The target is the cobalamin biosynthesis protein CobE from Pseudomonas.

Its sequence is: MTPPPTPQTLVAGLGCRRGCSAEELLTLMNESLNHAGIALSAIRALASIDSKRDEPGLIQLAQQLKLPFEVFSAQQLAVFAPRLSHQSPVSYAHTGCFGVAESAALALCERVTGQRATLRVTRQTSDNATFALATGL

The starting minibinder is: SEKLKKRADELFEKYKNLFEDFKFGREDVDEIEKNPEKFIKLIKLKKYYKDKDKEKYELLEDFIEYILPPY

A model of the two together, with the target as the first chain:
């Protein structure tokens, strides 16, 4: 029996200020993916930090895209610090992890694939949001 | 945006009125990424007031969220 093909898994990590709209989040995500040549339909899941569990814009975005939205504790995300494109002391002081979008993308990608993840798109920003994309090896 | 500038002006004025011993102005916001130490002190100040002064804590929560680059 031939093993099934293993499509590359793409997971988005998102961070935002309180009250960021789903429209801004989607705009940032589309712009980042278009620049990278990646279809929005290729994204398997959305991730963030657990303080954003009830953030309305993120919940609305996940509902619009029909994607799972998962959150991680600061401690779960902090272990990814050596693998981030930039370790922000400001982010750490405020959240307990060195970069929410990148860390959450890596964390969820590794959870769903069981494989070491890498950053396919490093941290992108808008006025009120951050985006990153992780892929499984 | 102009709405964010007006909100920020209000928050800086409230901050100035409530916190005389630790100045934090617009020039400090522009330097957060380069010189994070003053911003980190602001976060510690918020944590200090969490159980001590509701008005100061709530202002610091709003102030920090407004000035922090997106995360």

Every structure and every change in binding described here is a computational prediction, not a measurement.

Our first mutant has isoleucine in place of Pro36 and tyrosine in place of Glu65, and predicted binding goes down. In the starting binder, Pro36 rests against the target's Pro89, while Glu65 lies along the target's Arg18 and hydrogen-bonds to its backbone. The mutant cannot be placed reliably on the target. Losing an acid beside an arginine may be costly, but either substitution could be responsible. The starting design remains our incumbent, the best so far.

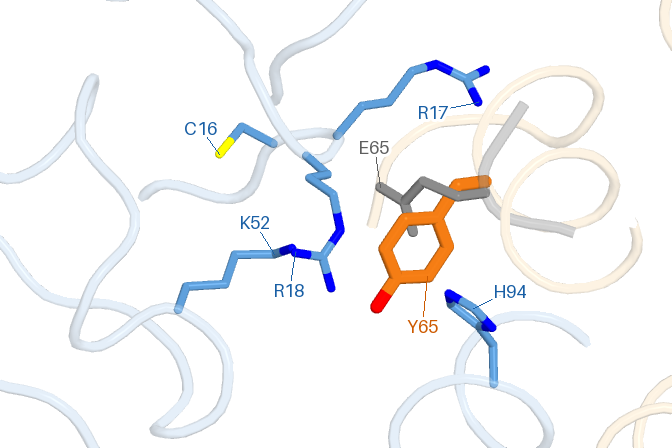
Tyrosine in place of Glu65 near target Arg17, Arg18 and Lys52, with the old side chain gray, the new one orange and target residues blue. Dashes in these pictures mark polar contacts in a single prediction; the text goes by what most predictions agree on, which may be fewer bonds.

The binder with valine in place of Ile32 and proline in place of Leu59 should bind more avidly than the incumbent. Valine keeps the hydrophobic contact with target Val90, and position 59 has no lasting contact before or after. Elsewhere, binder Ile40 gains target Pro89 and Val90, and binder Lys47 hydrogen-bonds to the backbone of target Ala93, although binder Tyr71 lets go of target Lys52. A proline in helix 4 might shift how the binder sits, but we cannot divide the credit. Both substitutions carry forward.

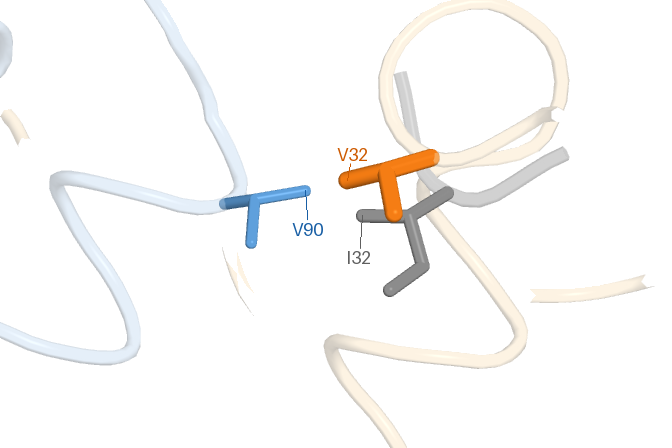
Valine in place of Ile32, beside target Val90.

When introduced together, leucine in place of Glu33 and leucine in place of Phe39 are predicted to impair binding. Position 33 loses its light touch on target His86 and Ser88, and Leu39 only grazes target Val90, where the phenylalanine sat firmly. Binder Val32 and Pro36 also lose their contacts, so perhaps the larger ring helps seat helix 3. We keep the incumbent.

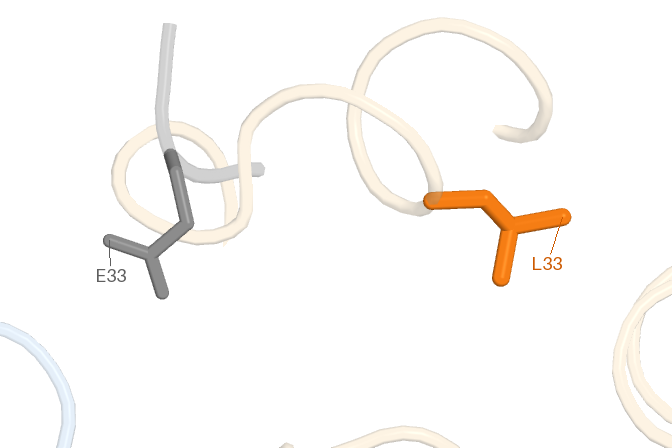
Leucine in place of Glu33, with the old binder laid onto the new pose and no target residue close enough to draw.

With glutamate in place of Pro36 and lysine in place of Tyr66, modelled binding is impaired. Glu36 keeps target Pro89 and adds Val90, though these are nonpolar partners for a charged side chain. Position 66 loses its backbone hydrogen bond to target Arg17, and lysine brings a like charge near that arginine. Binder Tyr71 also loses target Val90 and a backbone bond to Ala101. Either mismatch could matter, and neither substitution is kept.

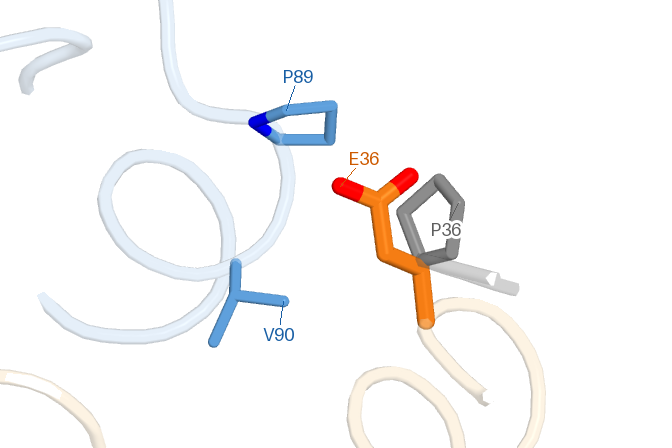
Glutamate in place of Pro36, beside target Pro89 and Val90.

Now take glutamate in place of Asp21: predicted binding goes up. This helix 1 position makes no persistent contact with the target with either acid. Binder Glu65 gains a hydrogen bond from its backbone to target Arg17, but the contacts do not explain how a longer side chain at 21 brings that about. This mutant becomes the incumbent.

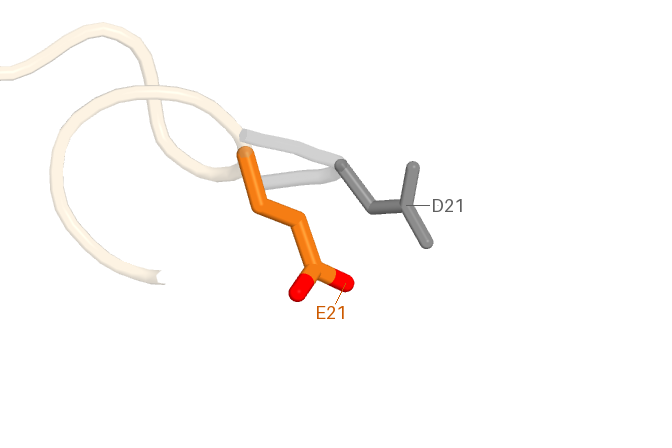
Glutamate in place of Asp21, with no target residue near enough to show.

The mutant with serine in place of Pro36 and valine in place of Ile40 should bind about as avidly as the incumbent. Serine skims target Pro89 and Val90, just as the incumbent's proline does. Valine covers the same target patch as isoleucine, formed by Pro89, Val90 and Ala93, which suggests that a smaller branched hydrophobe is enough. The incumbent stays.

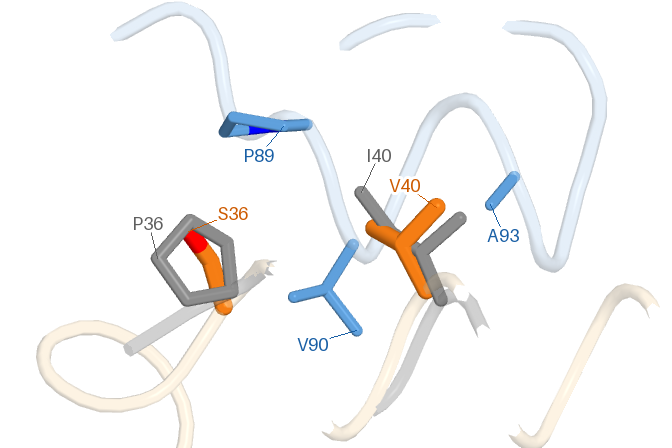
Valine in place of Ile40 and serine in place of Pro36, with target Pro89, Val90 and Ala93.

Introduced together, glutamine in place of Lys47, arginine in place of Glu65, methionine in place of Leu68 and aspartate in place of Pro69 are predicted to impair binding severely. In the incumbent, Lys47 bonds to the backbone of target Ala93, Glu65 engages target Arg17 and Arg18 and forms a salt bridge with Lys52, and Leu68 nestles against target Val90 and His94. Binder Pro69 is peripheral. No dependable arrangement emerges for the mutant. Charge reversal amid basic residues is a plausible culprit, but it is not isolated, and we discard the set.

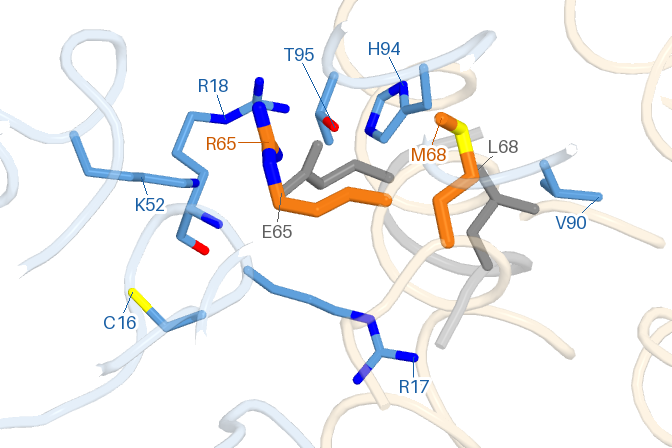
Methionine in place of Leu68 and arginine in place of Glu65, laid onto the earlier design's pose near target Arg17, Arg18, Lys52, Val90 and His94.

With tyrosine in place of Lys3, phenylalanine in place of Tyr66, isoleucine in place of Leu68 and glutamate in place of Pro70, computed binding is greatly impaired. Tyr3 picks up target Asp127, and the backbone of Phe66 bonds to target Arg17, but Ile68 retains only target Val90. Glu70 trades proline's fit against target Cys16, Asn128, Ala129 and Thr130, and its bond to Arg123, for a hydrogen bond to the Cys16 backbone. Binder Tyr71 loosens too. The losses along the binder's tail seem to outweigh the gains, and the incumbent stands.

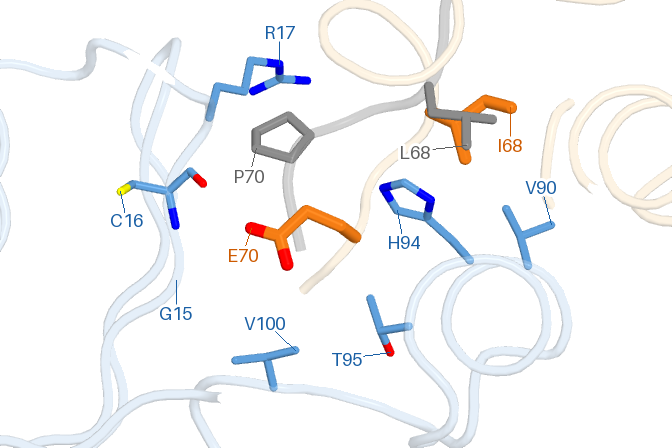
Glutamate in place of Pro70 and isoleucine in place of Leu68, with the old binder laid onto the new pose near target Cys16, Arg17, Val90 and His94.

Consider tyrosine in place of Gly25, serine in place of Pro36, valine in place of Ile40 and leucine in place of Ile43: predicted binding goes up. Their own contacts are unchanged, with Tyr25 off the interface and Leu43 against target Ala93 and His94. Binder Glu65 takes over from Glu61 in a salt bridge to target Arg18, while binder Val32 and Lys47 lose contacts. Since the substitutions at 36 and 40 are neutral as a pair, the gain probably involves Tyr25 or Leu43. All four enter the incumbent.

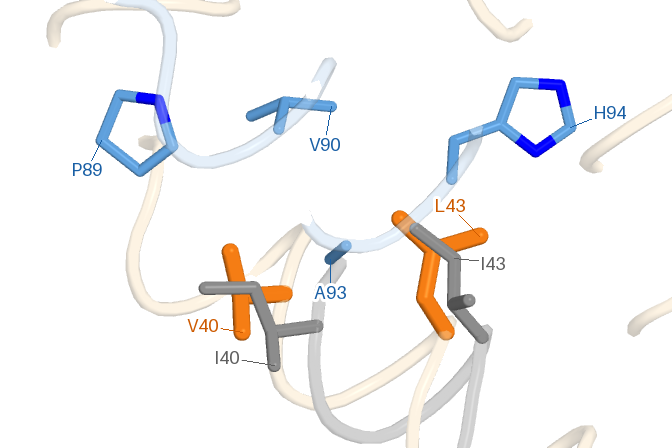
Valine in place of Ile40 and leucine in place of Ile43, with target Pro89, Val90, Ala93 and His94.

The binder with aspartate in place of Glu33 and tyrosine in place of Ile64 should bind far less avidly than the incumbent. The shorter acid still hydrogen-bonds to target His86 but no longer to Ser88. Tyr64 brushes target Arg17 and loses isoleucine's faint contact with His94. These small changes do not readily explain so large a drop, though the bulky ring may fit poorly in helix 4. We keep neither.

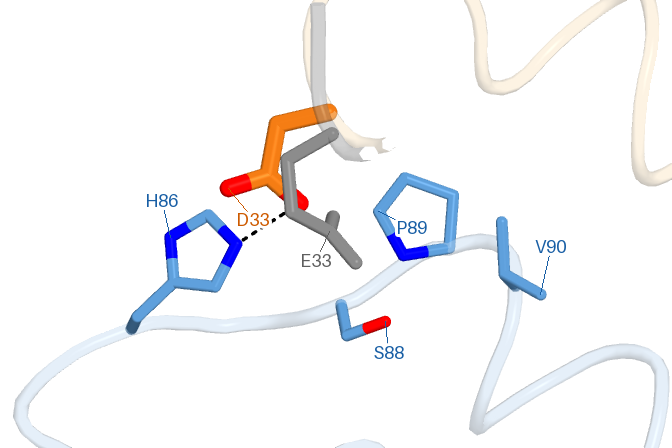
Aspartate in place of Glu33, near target His86, Ser88, Pro89 and Val90.

On its own, alanine in place of Val32 is predicted to impair binding sharply. Valine only just reaches target Val90 in the incumbent, and alanine falls short. Farther away, binder Leu4 loses target Asp127, and binder Pro70 loses its backbone bond to target Arg123. We might infer that bulk at 32 supports the binder's shape, so a marginal contact need not mean a dispensable residue. Valine stays.

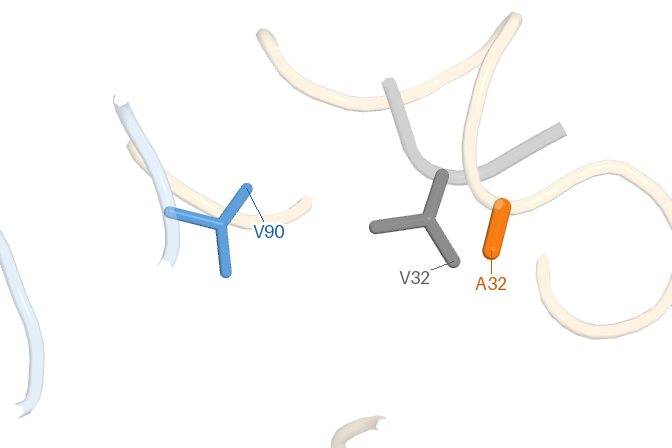
Alanine in place of Val32, with target Val90.

With arginine in place of Ser36, asparagine in place of Leu43, tryptophan in place of Tyr66 and glutamate in place of Ile67, expected binding is badly impaired. The mutant has no trustworthy bound structure. In the incumbent, Leu43 leans on target Ala93 and His94, the Tyr66 backbone bonds to target Arg17, and Ser36 and Ile67 make only glancing contact. Making hydrophobic helix positions polar could harm the interface or the fold. None of this is carried forward.

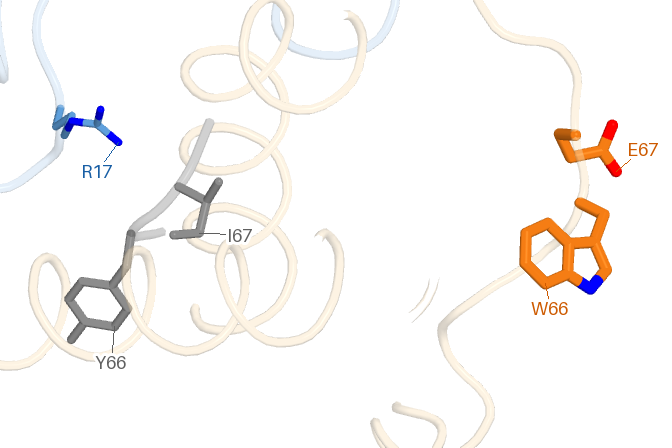
Tryptophan in place of Tyr66 and glutamate in place of Ile67, laid onto the earlier design's pose beside target Arg17.

Now aspartate in place of Glu65: predicted binding stays about where it is. The shorter acid keeps the salt bridge to target Arg18, binder Glu61 joins in, and binder Val32 regains target Val90. Charge appears to matter more than length here. With no clear gain, the incumbent keeps its glutamate.

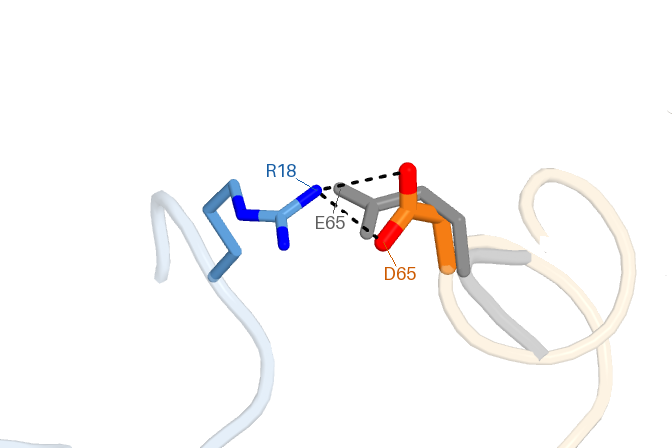
Aspartate in place of Glu65, beside target Arg18.

The mutant with lysine in place of Phe39 and arginine in place of Glu65 should bind much less avidly than the incumbent. Lys39 still meets target Val90, but brings a charge to a hydrophobic contact. Arg65 bonds through its backbone to target Arg17 and forfeits the salt bridge with Arg18. Binder Ser1 and Glu33 lose hydrogen bonds as well. This fits a preference for acid at 65, though the lysine may share the blame, and both are dropped.

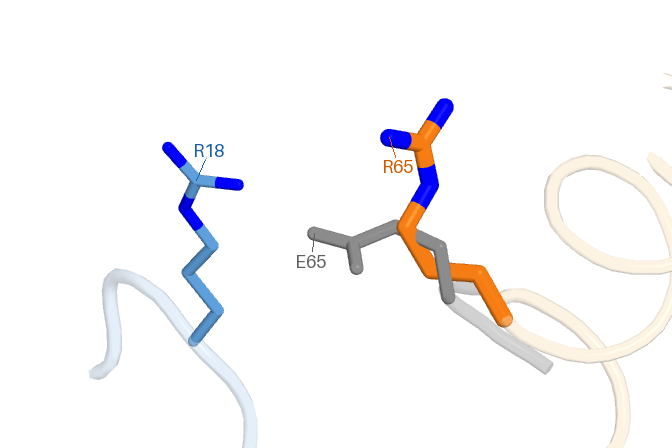
Arginine in place of Glu65, beside target Arg18.

Brought into the binder together, phenylalanine in place of Leu4, methionine in place of Glu33, methionine in place of Leu43 and glutamine in place of Glu65 greatly impair predicted binding. The incumbent's Leu4 contacts target Asp127, and its Leu43 contacts target Ala93 and His94, but the mutant's placement is too uncertain for comparison. Chemically, methionine cannot reproduce glutamate's hydrogen bonds to target His86 and Ser88, nor glutamine the salt bridge to target Arg18. Both losses may contribute, and the incumbent holds.

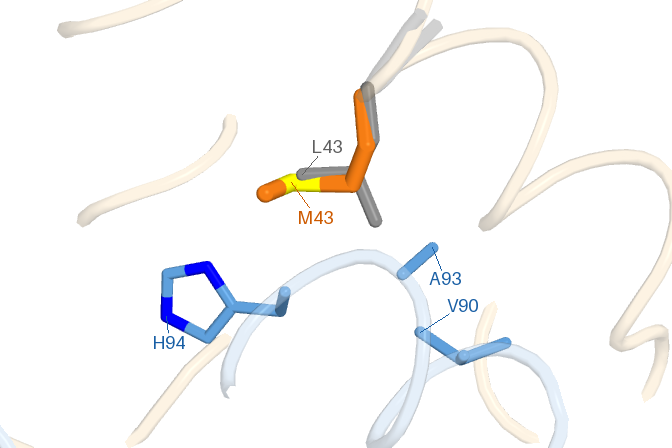
Methionine in place of Leu43, laid onto the earlier design's pose with target Val90, Ala93 and His94.

With proline in place of Leu4 and threonine in place of Val40, modelled binding is impaired. Pro4 hardly reaches target Asp127, and binder Ser1 loses its hydrogen bond there. Thr40 keeps target Ala93 but gives up Pro89 and Val90. Threonine has nearly valine's shape, so its hydroxyl may be unwelcome on this nonpolar patch, although proline could also disturb helix 1. Neither is retained.

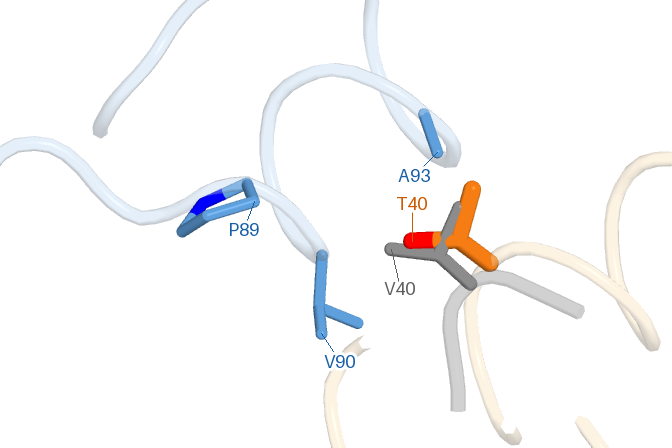
Threonine in place of Val40, with target Pro89, Val90 and Ala93.

Take asparagine in place of Leu68: predicted binding goes down steeply. Leucine lies against target Val90 and His94 while its backbone bonds to target Arg17. With asparagine, no convincing bound arrangement is found. Because the two are similar in size and either could offer that backbone bond, the likely loss is hydrophobic packing. Leucine stays.

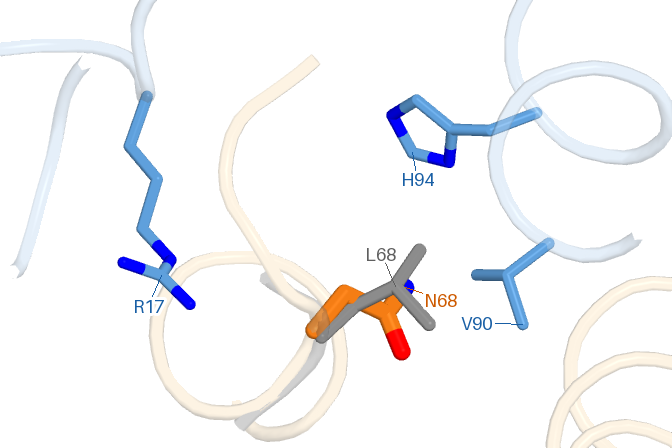
Asparagine in place of Leu68, near target Arg17, Val90 and His94.

The binder with arginine in place of Pro70 should bind far less avidly than the incumbent. Proline tucks among target Cys16, Arg17, Asn128, Ala129 and Thr130, its backbone bonded to target Arg123. The mutant cannot be positioned with any certainty. A compact, rigid ring probably suits this site better than a long charged chain, which also fits the earlier mutant carrying glutamate here. We keep proline.

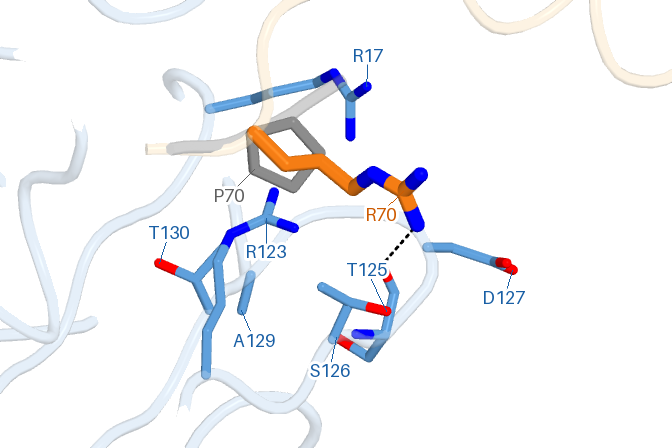
Arginine in place of Pro70, near target Arg17, Arg123, Ala129 and Thr130.

With phenylalanine in place of Glu65 and glutamate in place of Tyr71, computed binding is severely impaired. The incumbent's Tyr71 sits against target Ser88, Val90 and Ser91, while its backbone bonds to target Val100, Ala101 and Thr130. The mutant yields no reliable complex. It removes both that ring and the acid paired with target Arg18, so we cannot separate their costs. The incumbent is unchanged.

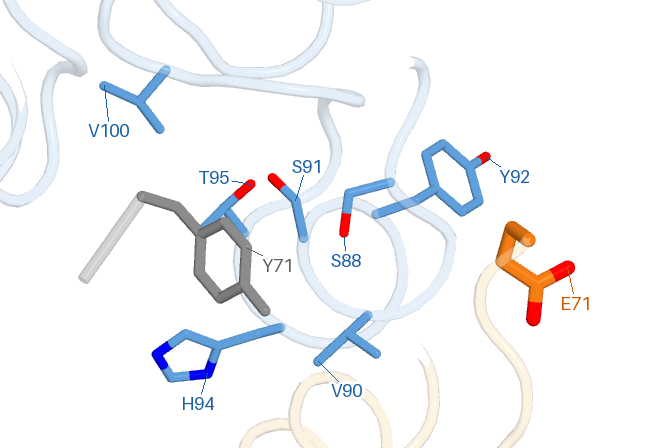
Glutamate in place of Tyr71, laid onto the earlier design's pose near target Ser88, Val90, Ser91 and Val100.

That incumbent is our best design overall, with a confidently modelled interface and far better predicted binding than the start. It carries the new residues Glu21, Tyr25, Val32, Ser36, Val40, Leu43 and Pro59.

Its sequence is: SEKLKKRADELFEKYKNLFEEFKFYREDVDEVEKNSEKFVKLLKLKKYYKDKDKEKYEPLEDFIEYILPPY

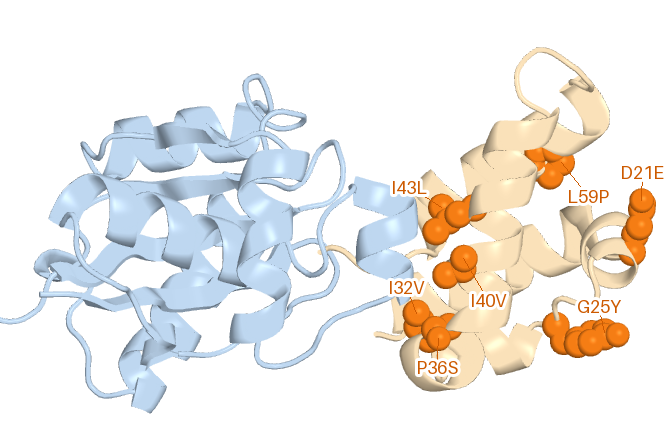
The whole final complex, with the target pale blue, the binder pale orange and side chains that differ from the start as orange spheres.

So what does CobE want from a binder? The predictions favor a tail with hydrophobic Leu68 against target Val90 and His94, compact Pro70 beside target residues 128 to 130, and backbone groups available for hydrogen bonds. Single substitutions support both positions, while the case for an aromatic at 71 is less direct. Along binder helix 3, they favor nonpolar Phe39, Val40 and Leu43 over target Pro89, Val90, Ala93 and His94, backed by a branched hydrophobe at 32. They also favor acids on the binder: glutamate at 33 to reach target His86 and Ser88, and glutamate or aspartate at 65 for target Arg18.

The clearest things to avoid in the binder are alanine at 32, a polar residue at 68 and a long charged one at 70. Mutants with several substitutions also caution against losing the acid at 65 or making the hydrophobic face of helix 3 polar. The predicted gains all come from mutants that preserve this chemistry, adjusting hydrophobic shape modestly or changing positions with little or no contact with the target.